# Designing a nanobody against CyaB

The target is the putative adenylyl cyclase CyaB.

Target sequence: MARNVEIKARVDSLAVLEPLAAALSGQEPVSLEQDDTFFTCTHGRLKLRAFADGTGELIFYRRADEAGPKESFYSISPTDAPDTLRETLTLAYGAIGRVKKHRVVFMAGRTRIHLDRVEGLGEFLELEVVLRDGESADAGYEEARTLMSSLGVAPTQLVPGAYLDLLAGTARA

Starting nanobody, numbered sequentially rather than by an antibody scheme: QLQLVESGGGLVQAGGSMRLSCAASRNLKYYAVGWHRQAPGKQRELVAKILGGSTDYADSVKGRFTISRDNTKNTVYLQMNSLKVEDTAVYYCAAEDIRSFLDYWGQGTQVTVSS

Predicted starting complex, target first:
Amino acid sequence: MARNVEIKARVDSLAVLEPLAAALSGQEPVSLEQDDTFFTCTHGRLKLRAFADGTGELIFYRRADEAGPKESFYSISPTDAPDTLRETLTLAYGAIGRVKKHRVVFMAGRTRIHLDRVEGLGEFLELEVVLRDGESADAGYEEARTLMSSLGVAPTQLVPGAYLDLLAGTARA
Amino acid sequence: QLQLVESGGGLVQAGGSMRLSCAASRNLKYYAVGWHRQAPGKQRELVAKILGGSTDYADSVKGRFTISRDNTKNTVYLQMNSLKVEDTAVYYCAAEDIRSFLDYWGQGTQVTVSS
């Protein structure tokens, strides 16, 4: 089970963030498409992430619903057949939503800087500081805050919850 | 799942050269691939890493070791030159999926540098 410290922030322009992320990374970014289907789950969140190359991952995760840097726990099962797995889980549990995004990943040491364009929501920054086994989350919180500052992200831009929750909010008119 | 298989290890005299290969079961486009080593009684340490066109090296091997990849063969190489006895270790190939938090590890290959 993986442990991370995460933040999510609304941003006005990914174009402004991109050169800052590149400078912090010093490495070539990677672009990917993510197609996440969420299923009913009583103990946390369960999503199937499909990638453009026909592979995917079934992801269980749990994290606090507060804004700001927060620890997340994940369990991930890869699949080479995400379309049929999606159908099976939809029949078994029901799908409760779907989130599609274009993501650009900049690797900065153990931190993943994600520049997301989310279908139906707009532009976001996510930071994911990958914790080592047995490491206190405190170092991760400090690293996340330092990177927020370097990227010019104010605490007022931080959002709680998953993209799924934000989409549900915008659908309630 | 991604599978990684190392090859090319063995016995070599100090000052010699050796090339390790890490063959992957699928395209490595979305993976940060690294070579790690573990000497007897020591902790495993990262030796070299490649992601796209970017490379990074441990200070102890800079100028002597070169990591490279051949995307057409889904293979990552570690060219080791000017080998020293302290380079003796089991060398592991590892790939970090940048789309997720999953790591994949090979079985390791022994490199022994004799004086």
């Amino acid at each position: 089970m993986a442990r991370n410290v995460e933040i999510k922030a609304r941003v006005d322009s990914l174009a402004v963030l991109e050169p800052l992320a590149a400078a912090l990374s010093g490495q070539e970014p990677v672009s990917l498409e993510q197609d996440d289907t969420f299923f009913t789950c009583t103990h946390g969140r369960l999503k199937l992430r499909a990638f453009a190359d026909g592979t995917g991952e079934l992801i269980f995760y749990r994290r606090a619903d507060e804004a700001g840097p927060k620890e997340s726990f994940y369990s991930i099962s890869p699949t080479d057949a995400p379309d049929t797995l999606r159908e099976t889980l939809t029949l078994a549990y029901g799908a409760i939503g779907r989130v599609k995004k274009h993501r650009v990943v900049f690797m900065a040491g153990r931190t993943r800087i994600h520049l997301d364009r989310v279908e139906g929501l707009g532009e976001f920054l996510e930071l994911e500081v990958v914790l080592r086994d047995g490491e206190s989350a405190d170092a991760g919180y400090e690293e996340a805050r330092t990177l927020m500052s370097s990227l010019g992200v104010a605490p007022t831009q931080l959002v709680p919850g998953a993209y799924l929750d934000l989409l549900a909010g915008t659908a309630r008119a | 799942q991604l599978q990684l298989v190392e090859s090319g290890g063995g016995l070599v005299q100090a000052g010699g050269s050796m090339r390790l290969s890490c063959a992957a079961s699928r395209n490595l486009k979305y993976y940060a691939v690294g070579w790690h080593r573990q000497a007897p009684g020591k902790q495993r340490e990262l030796v070299a890493k490649i992601l796209g066109g970017s490379t990074d090296y441990a200070d102890s091997v800079k100028g002597r070791f070169t990591i490279s990849r051949d995307n057409t063969k889904n293979t990552v190489y570690l060219q080791m030159n000017s080998l020293k006895v302290e380079d003796t270790a089991v060398y592991y190939c590892a790939a970090e999926d940048i789309r997720s938090f999953l790591d994949y590890w090979g079985q390791g290959t022994q490199v022994t540098v004799s004086s």

All structures and outcomes here are computed predictions, not measurements, and real binding may differ.

## CDR3 and the target's strands

What do D56N, I98V and F101P do? Binder Asp56 has no steady contact, Ile98 touches target Val30 and Met107, and Phe101 covers a patch including target Tyr74, Ile76 and Val130.

Prediction: Together they are helpful and become the baseline. Val98 adds target Val105 and a backbone hydrogen bond to Arg112, Pro101 keeps the patch's core, and Asn56 grazes target Gln27. Compact side chains may seat the loop better, though no mutation is isolated.

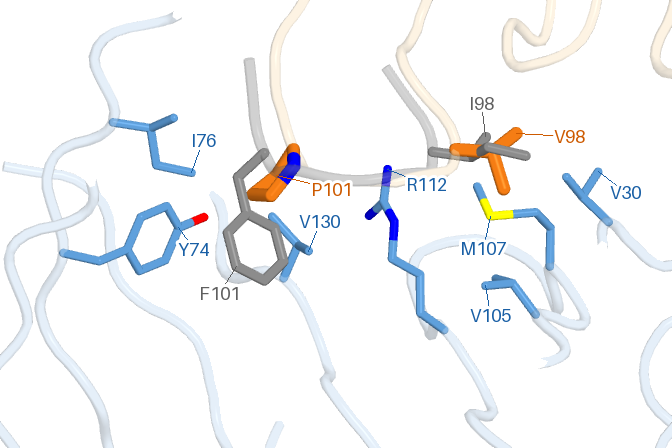
F101P and I98V near target Val30, Tyr74, Val105 and Arg112, with old side chains gray, new ones orange and target residues blue. Only one of the repeated predictions is pictured each time, with dashes for its possible hydrogen bonds; the text follows the consensus of the predictions, so the two can differ.

What about E96D, V98F and R99F? Binder Glu96 and Arg99 form salt bridges with target Arg112 and Asp53 respectively, while Val98 meets target Val30, Val105 and Met107.

Prediction: This variant is expected to bind far worse. It cannot be placed reliably, so crowding and lost charge pairing are only guesses.

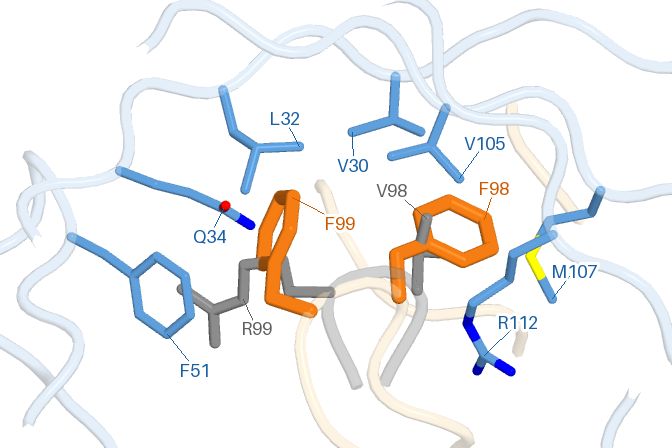
R99F and V98F, overlaid on the baseline pose, near target Val30, Leu32, Phe51 and Met107.

How do V98D, R99M and L102E fare? Binder Val98 and Leu102 cover nonpolar surface, the latter at target Ile76 and Pro78, and Arg99 pairs with target Asp53.

Prediction: They are very harmful, leaving the pose uncertain. Acids probably suit these greasy sites poorly, and methionine cannot form a salt bridge.

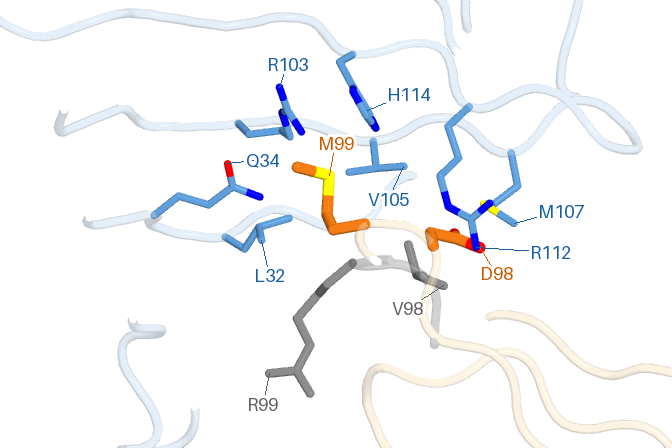
R99M and V98D, overlaid on the baseline pose, near target Leu32, Val105 and Met107.

What follows from Y30L, S54M and P101T? Binder Tyr30 touches target Val30, Ser54 hydrogen-bonds to target Glu28's backbone, and Pro101 meets target Tyr74, Ile76 and Val130.

Prediction: Modelled binding is worse. Leu30 only skims its partner and Met54 loses the hydrogen bond. Thr101 bonds to target Tyr74 but leaves Ile76, suggesting that new polar contacts do not repay lost packing.

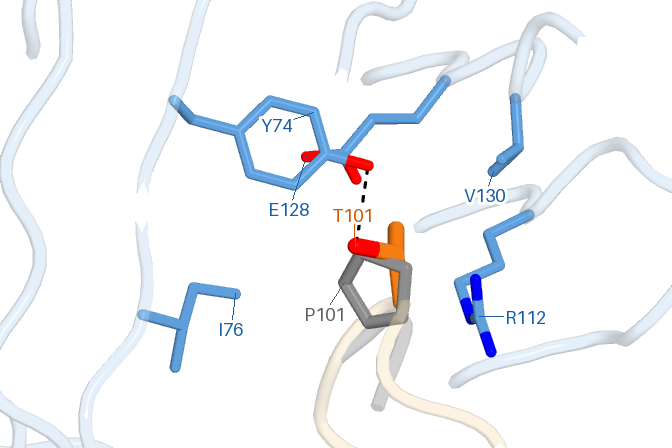
P101T beside target Tyr74, Ile76, Arg112 and Val130.

What if N56D and P101F restore two starting residues, alongside L102R? Binder Asn56 grazes target Gln27, while Pro101 and Leu102 share target Ile76.

Prediction: The combination is harmful. Neither Phe101 nor Arg102 touches target Ile76, and Val98 loses its backbone bond to target Arg112, perhaps because the loop shifts.

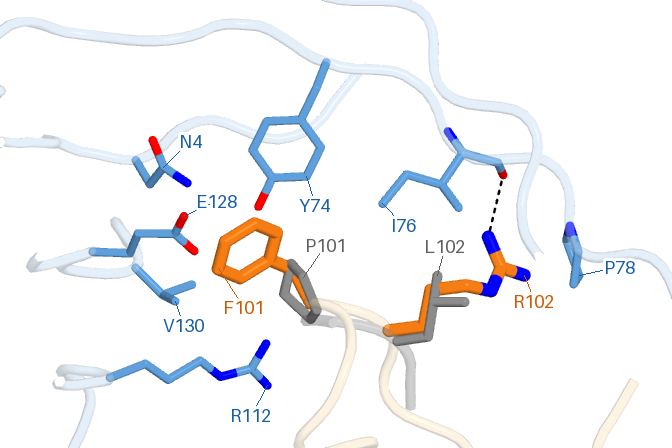
P101F and L102R near target Tyr74, Ile76 and Pro78.

## CDR2 and CDR3 around target Glu28 and Asp53

How do G52K, S54T and D97S compare? Binder Gly52 brushes target Glu28, Ser54 bonds to that residue's backbone, and Asp97 sits near the like-charged target Glu57.

Prediction: This design is expected to bind better and becomes the baseline. Lys52 lies against target Glu28 and Val30 and bonds to Pro29's backbone, while Thr54 preserves serine's contacts. Ser97 keeps a backbone bond to target Arg112 without the negative charge. Both added contact and reduced repulsion may contribute.

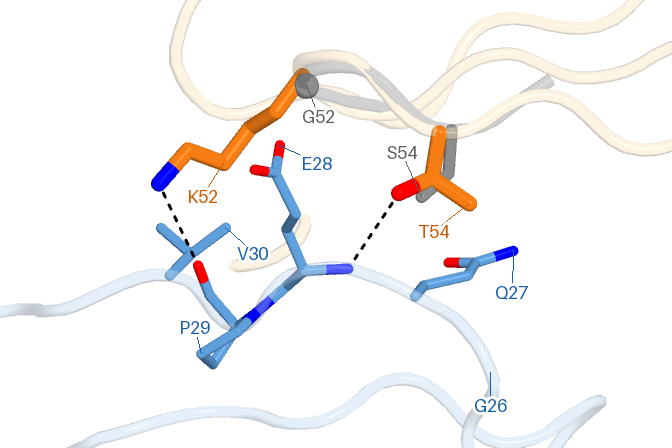
S54T and G52K along target Gln27, Glu28, Pro29 and Val30.

What happens with L51S, T54K and P101F? Binder Leu51 touches target Gln27 and Met107, Thr54 bonds to target Glu28's backbone, and Pro101 occupies the target's Tyr74 patch.

Prediction: The trial is very harmful. Ser51 bonds to target Gln27, but binder positions 52 to 54 lose their hydrogen bonds, and Phe101 misses target Ile76. A loosened CDR2 is one plausible cause.

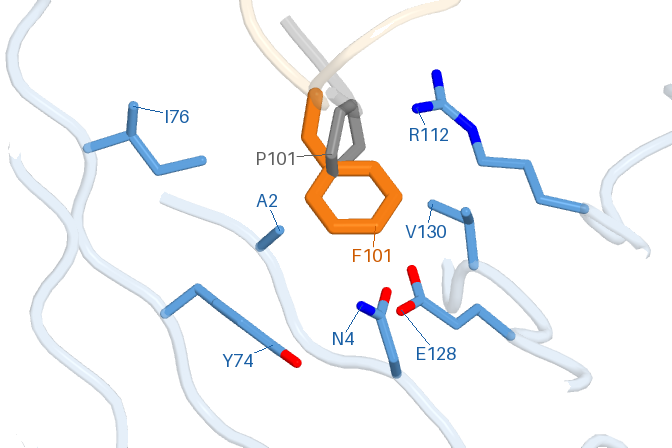
P101F among target Ala2, Asn4, Tyr74 and Ile76.

And T54V, S97N and R99Q? Binder Thr54 bonds to target Glu28, Ser97 to target Arg112, and Arg99 to target Asp53 and Thr55.

Prediction: Computed binding is far worse. Gln99 still touches target Leu32 and Phe51 but loses arginine's polar links, while Val54 lacks a hydroxyl for hydrogen bonding. Asn97 keeps its backbone bond, so the other losses seem likelier causes.

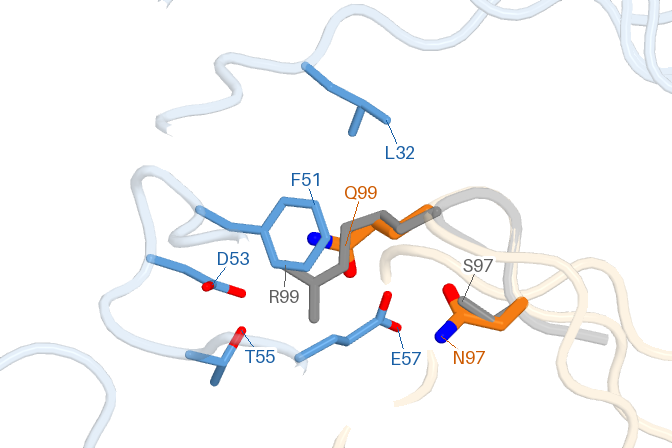
R99Q and S97N near target Phe51, Asp53, Thr55 and Glu57.

What comes of G53K and R99V? Binder Gly53 bonds through its backbone to target Glu28, and Arg99 pairs with target Asp53.

Prediction: The pair is very harmful. Lys53 loses the bond, and Val99 retains only contact with target Leu32 and Phe51. Again, packing alone appears insufficient at position 99.

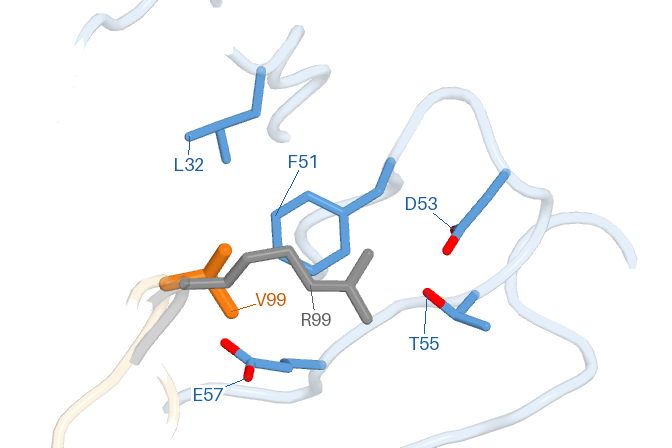
R99V beside target Leu32, Phe51 and Asp53.

## CDR1 and the flanks of CDR3

What is the effect of R26Y and Y30L? Binder Arg26 forms a salt bridge with target Asp80, and Tyr30 rests against target Val30 and Leu32.

Prediction: Worse binding is expected. Tyr26 finds no steady partner and Leu30 scarcely reaches target Val30. Either the lost charge or the lost ring could be responsible.

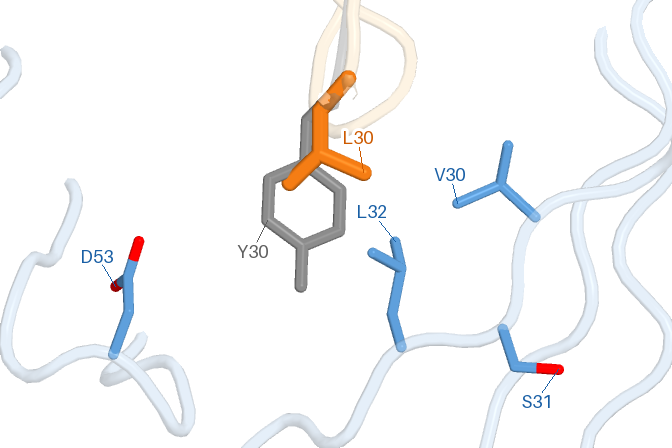
Y30L near target Val30 and Leu32.

How about T54N, S97Q and L102W? Binder Thr54 and Ser97 bond to target Glu28 and Arg112 respectively, and Leu102 covers target Ile76 and Pro78.

Prediction: These mutations are very harmful. Tryptophan may be too bulky, but without a dependable pose, contacts cannot explain the result.

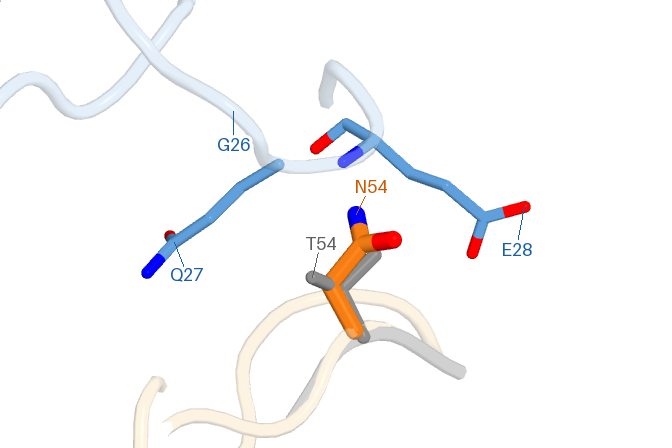
T54N, overlaid on the baseline pose, beside target Gly26, Gln27 and Glu28.

What if R26Y accompanies S97Q? Binder Arg26 pairs with target Asp80, and Ser97's backbone bonds to target Arg112.

Prediction: The effect is harmful. Gln97 keeps its bond, but the salt bridge disappears and binder Lys52 leaves target Val30. Both R26Y trials suggest that the bridge matters, though neither isolates it.

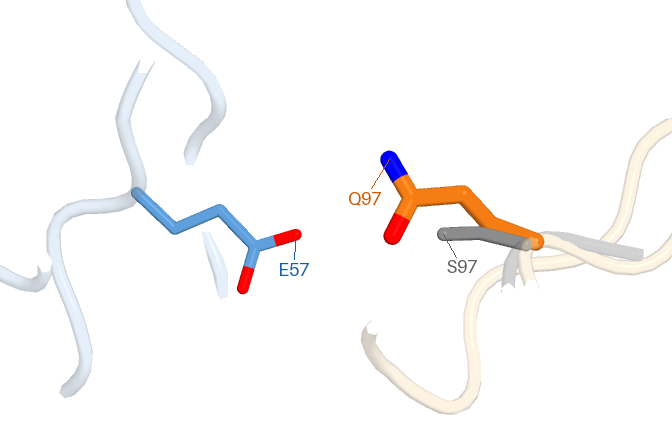
S97Q beside target Glu57.

## The target's Glu28 loop and Tyr74 patch

What do A32L and G53S change? Binder Ala32 has no steady contact, and Gly53 reaches target Glu28 through its backbone.

Prediction: They are helpful and join the baseline. Ser53 adds a side-chain hydrogen bond to target Glu28, and Thr54 rearranges to engage that residue through both backbone and hydroxyl. Binder Leu32 only brushes target Gln27 and Met107, so the richer bonding seems the likelier explanation.

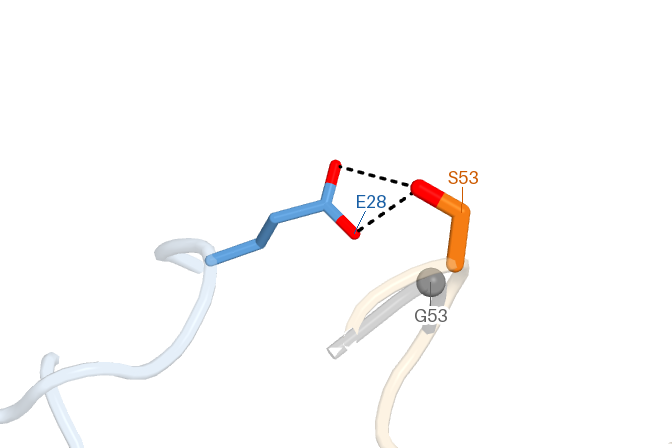
G53S beside target Glu28.

Where do L51Q and S97V lead? Binder Leu51 now touches target Gln27 and Val30, and Ser97 bonds to target Arg112.

Prediction: The variant is modelled to bind far worse. Gln51 trades target Val30 for a bond to Glu28's backbone, and Val97 keeps its bond. The damage may be indirect, since Thr54 loses its bonds to target Glu28 and Glu96 its salt bridge with target Arg112.

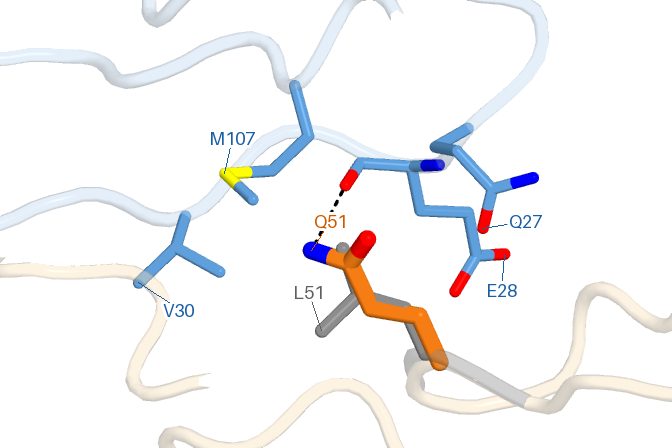
L51Q among target Gln27, Glu28, Val30 and Met107.

What results from Y30W, L51P and P101N? Binder Tyr30 and Leu51 share target Val30, and Pro101 touches target Tyr74, Ile76, Arg112 and Val130.

Prediction: The set is very harmful. Trp30 keeps tyrosine's contacts, but Pro51 may distort CDR2, where Lys52 and Ser53 lose hydrogen bonds. Asn101 bonds to target Arg112 and Glu128 while giving up the nonpolar Ile76 and Val130.

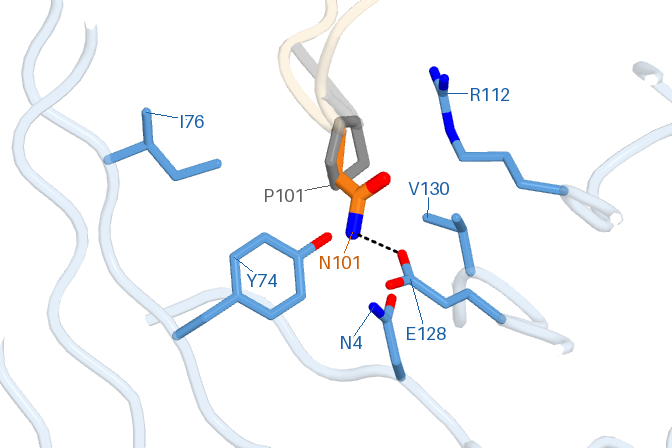
P101N near target Ile76, Arg112, Glu128 and Val130.

How do R99W and P101F perform? Binder Arg99 links to target Asp53 and Thr55, and Pro101 sits on the target's Tyr74 patch.

Prediction: Far worse binding is expected. Trp99 bonds to target Glu57 but loses both of those links, and Phe101 reaches target Ala2 and Asn4 while leaving Arg112. Binder Val98 also loses target Val105, suggesting that the large rings displace CDR3.

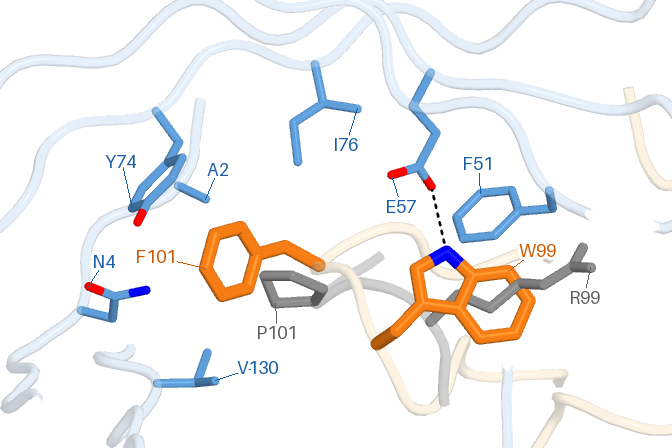
R99W and P101F near target Phe51, Glu57, Tyr74 and Ile76.

## The whole interface

The best design carries A32L, G52K, G53S, S54T, D56N, D97S, I98V and F101P. It is predicted to bind far better than the start, with a confidently modelled interface.

Final sequence: QLQLVESGGGLVQAGGSMRLSCAASRNLKYYLVGWHRQAPGKQRELVAKILKSTTNYADSVKGRFTISRDNTKNTVYLQMNSLKVEDTAVYYCAAESVRSPLDYWGQGTQVTVSS

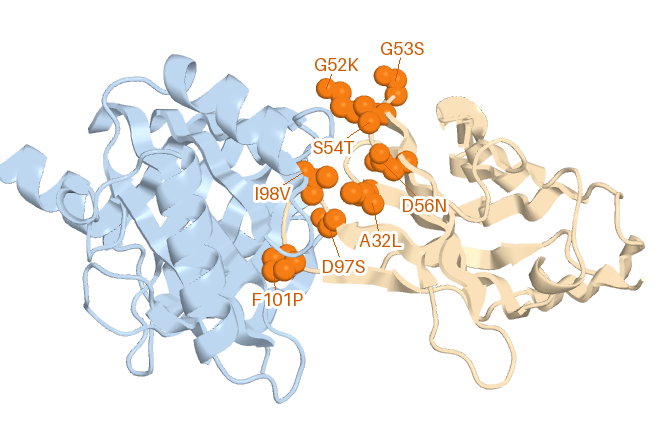
The final complex, with the target pale blue, the binder pale orange and mutated side chains as orange spheres.

In the binder's CDR3, the predictions favor complementary charges: Glu96 for target Arg112, and Arg99 for target Asp53. They also favor a small neutral residue at 97, near target Glu57, and modest nonpolar side chains at 98, 101 and 102 over the target's strands. Binder Ser100, never varied, bonds to target Glu57 and Arg112.

In CDR2, they favor Leu51 and Lys52 lying along the target's Glu28 loop, with small hydroxyl side chains at 53 and 54 to hydrogen-bond to it. In CDR1, they favor Arg26 opposite target Asp80 and Tyr30 against target Val30 and Leu32.

Because mutations come in groups, each preference is an inference. On that evidence, the predictions favor avoiding the loss of binder Arg99 or Leu51, large rings or charges at CDR3's nonpolar positions, and new hydrogen bonds made at the cost of existing packing.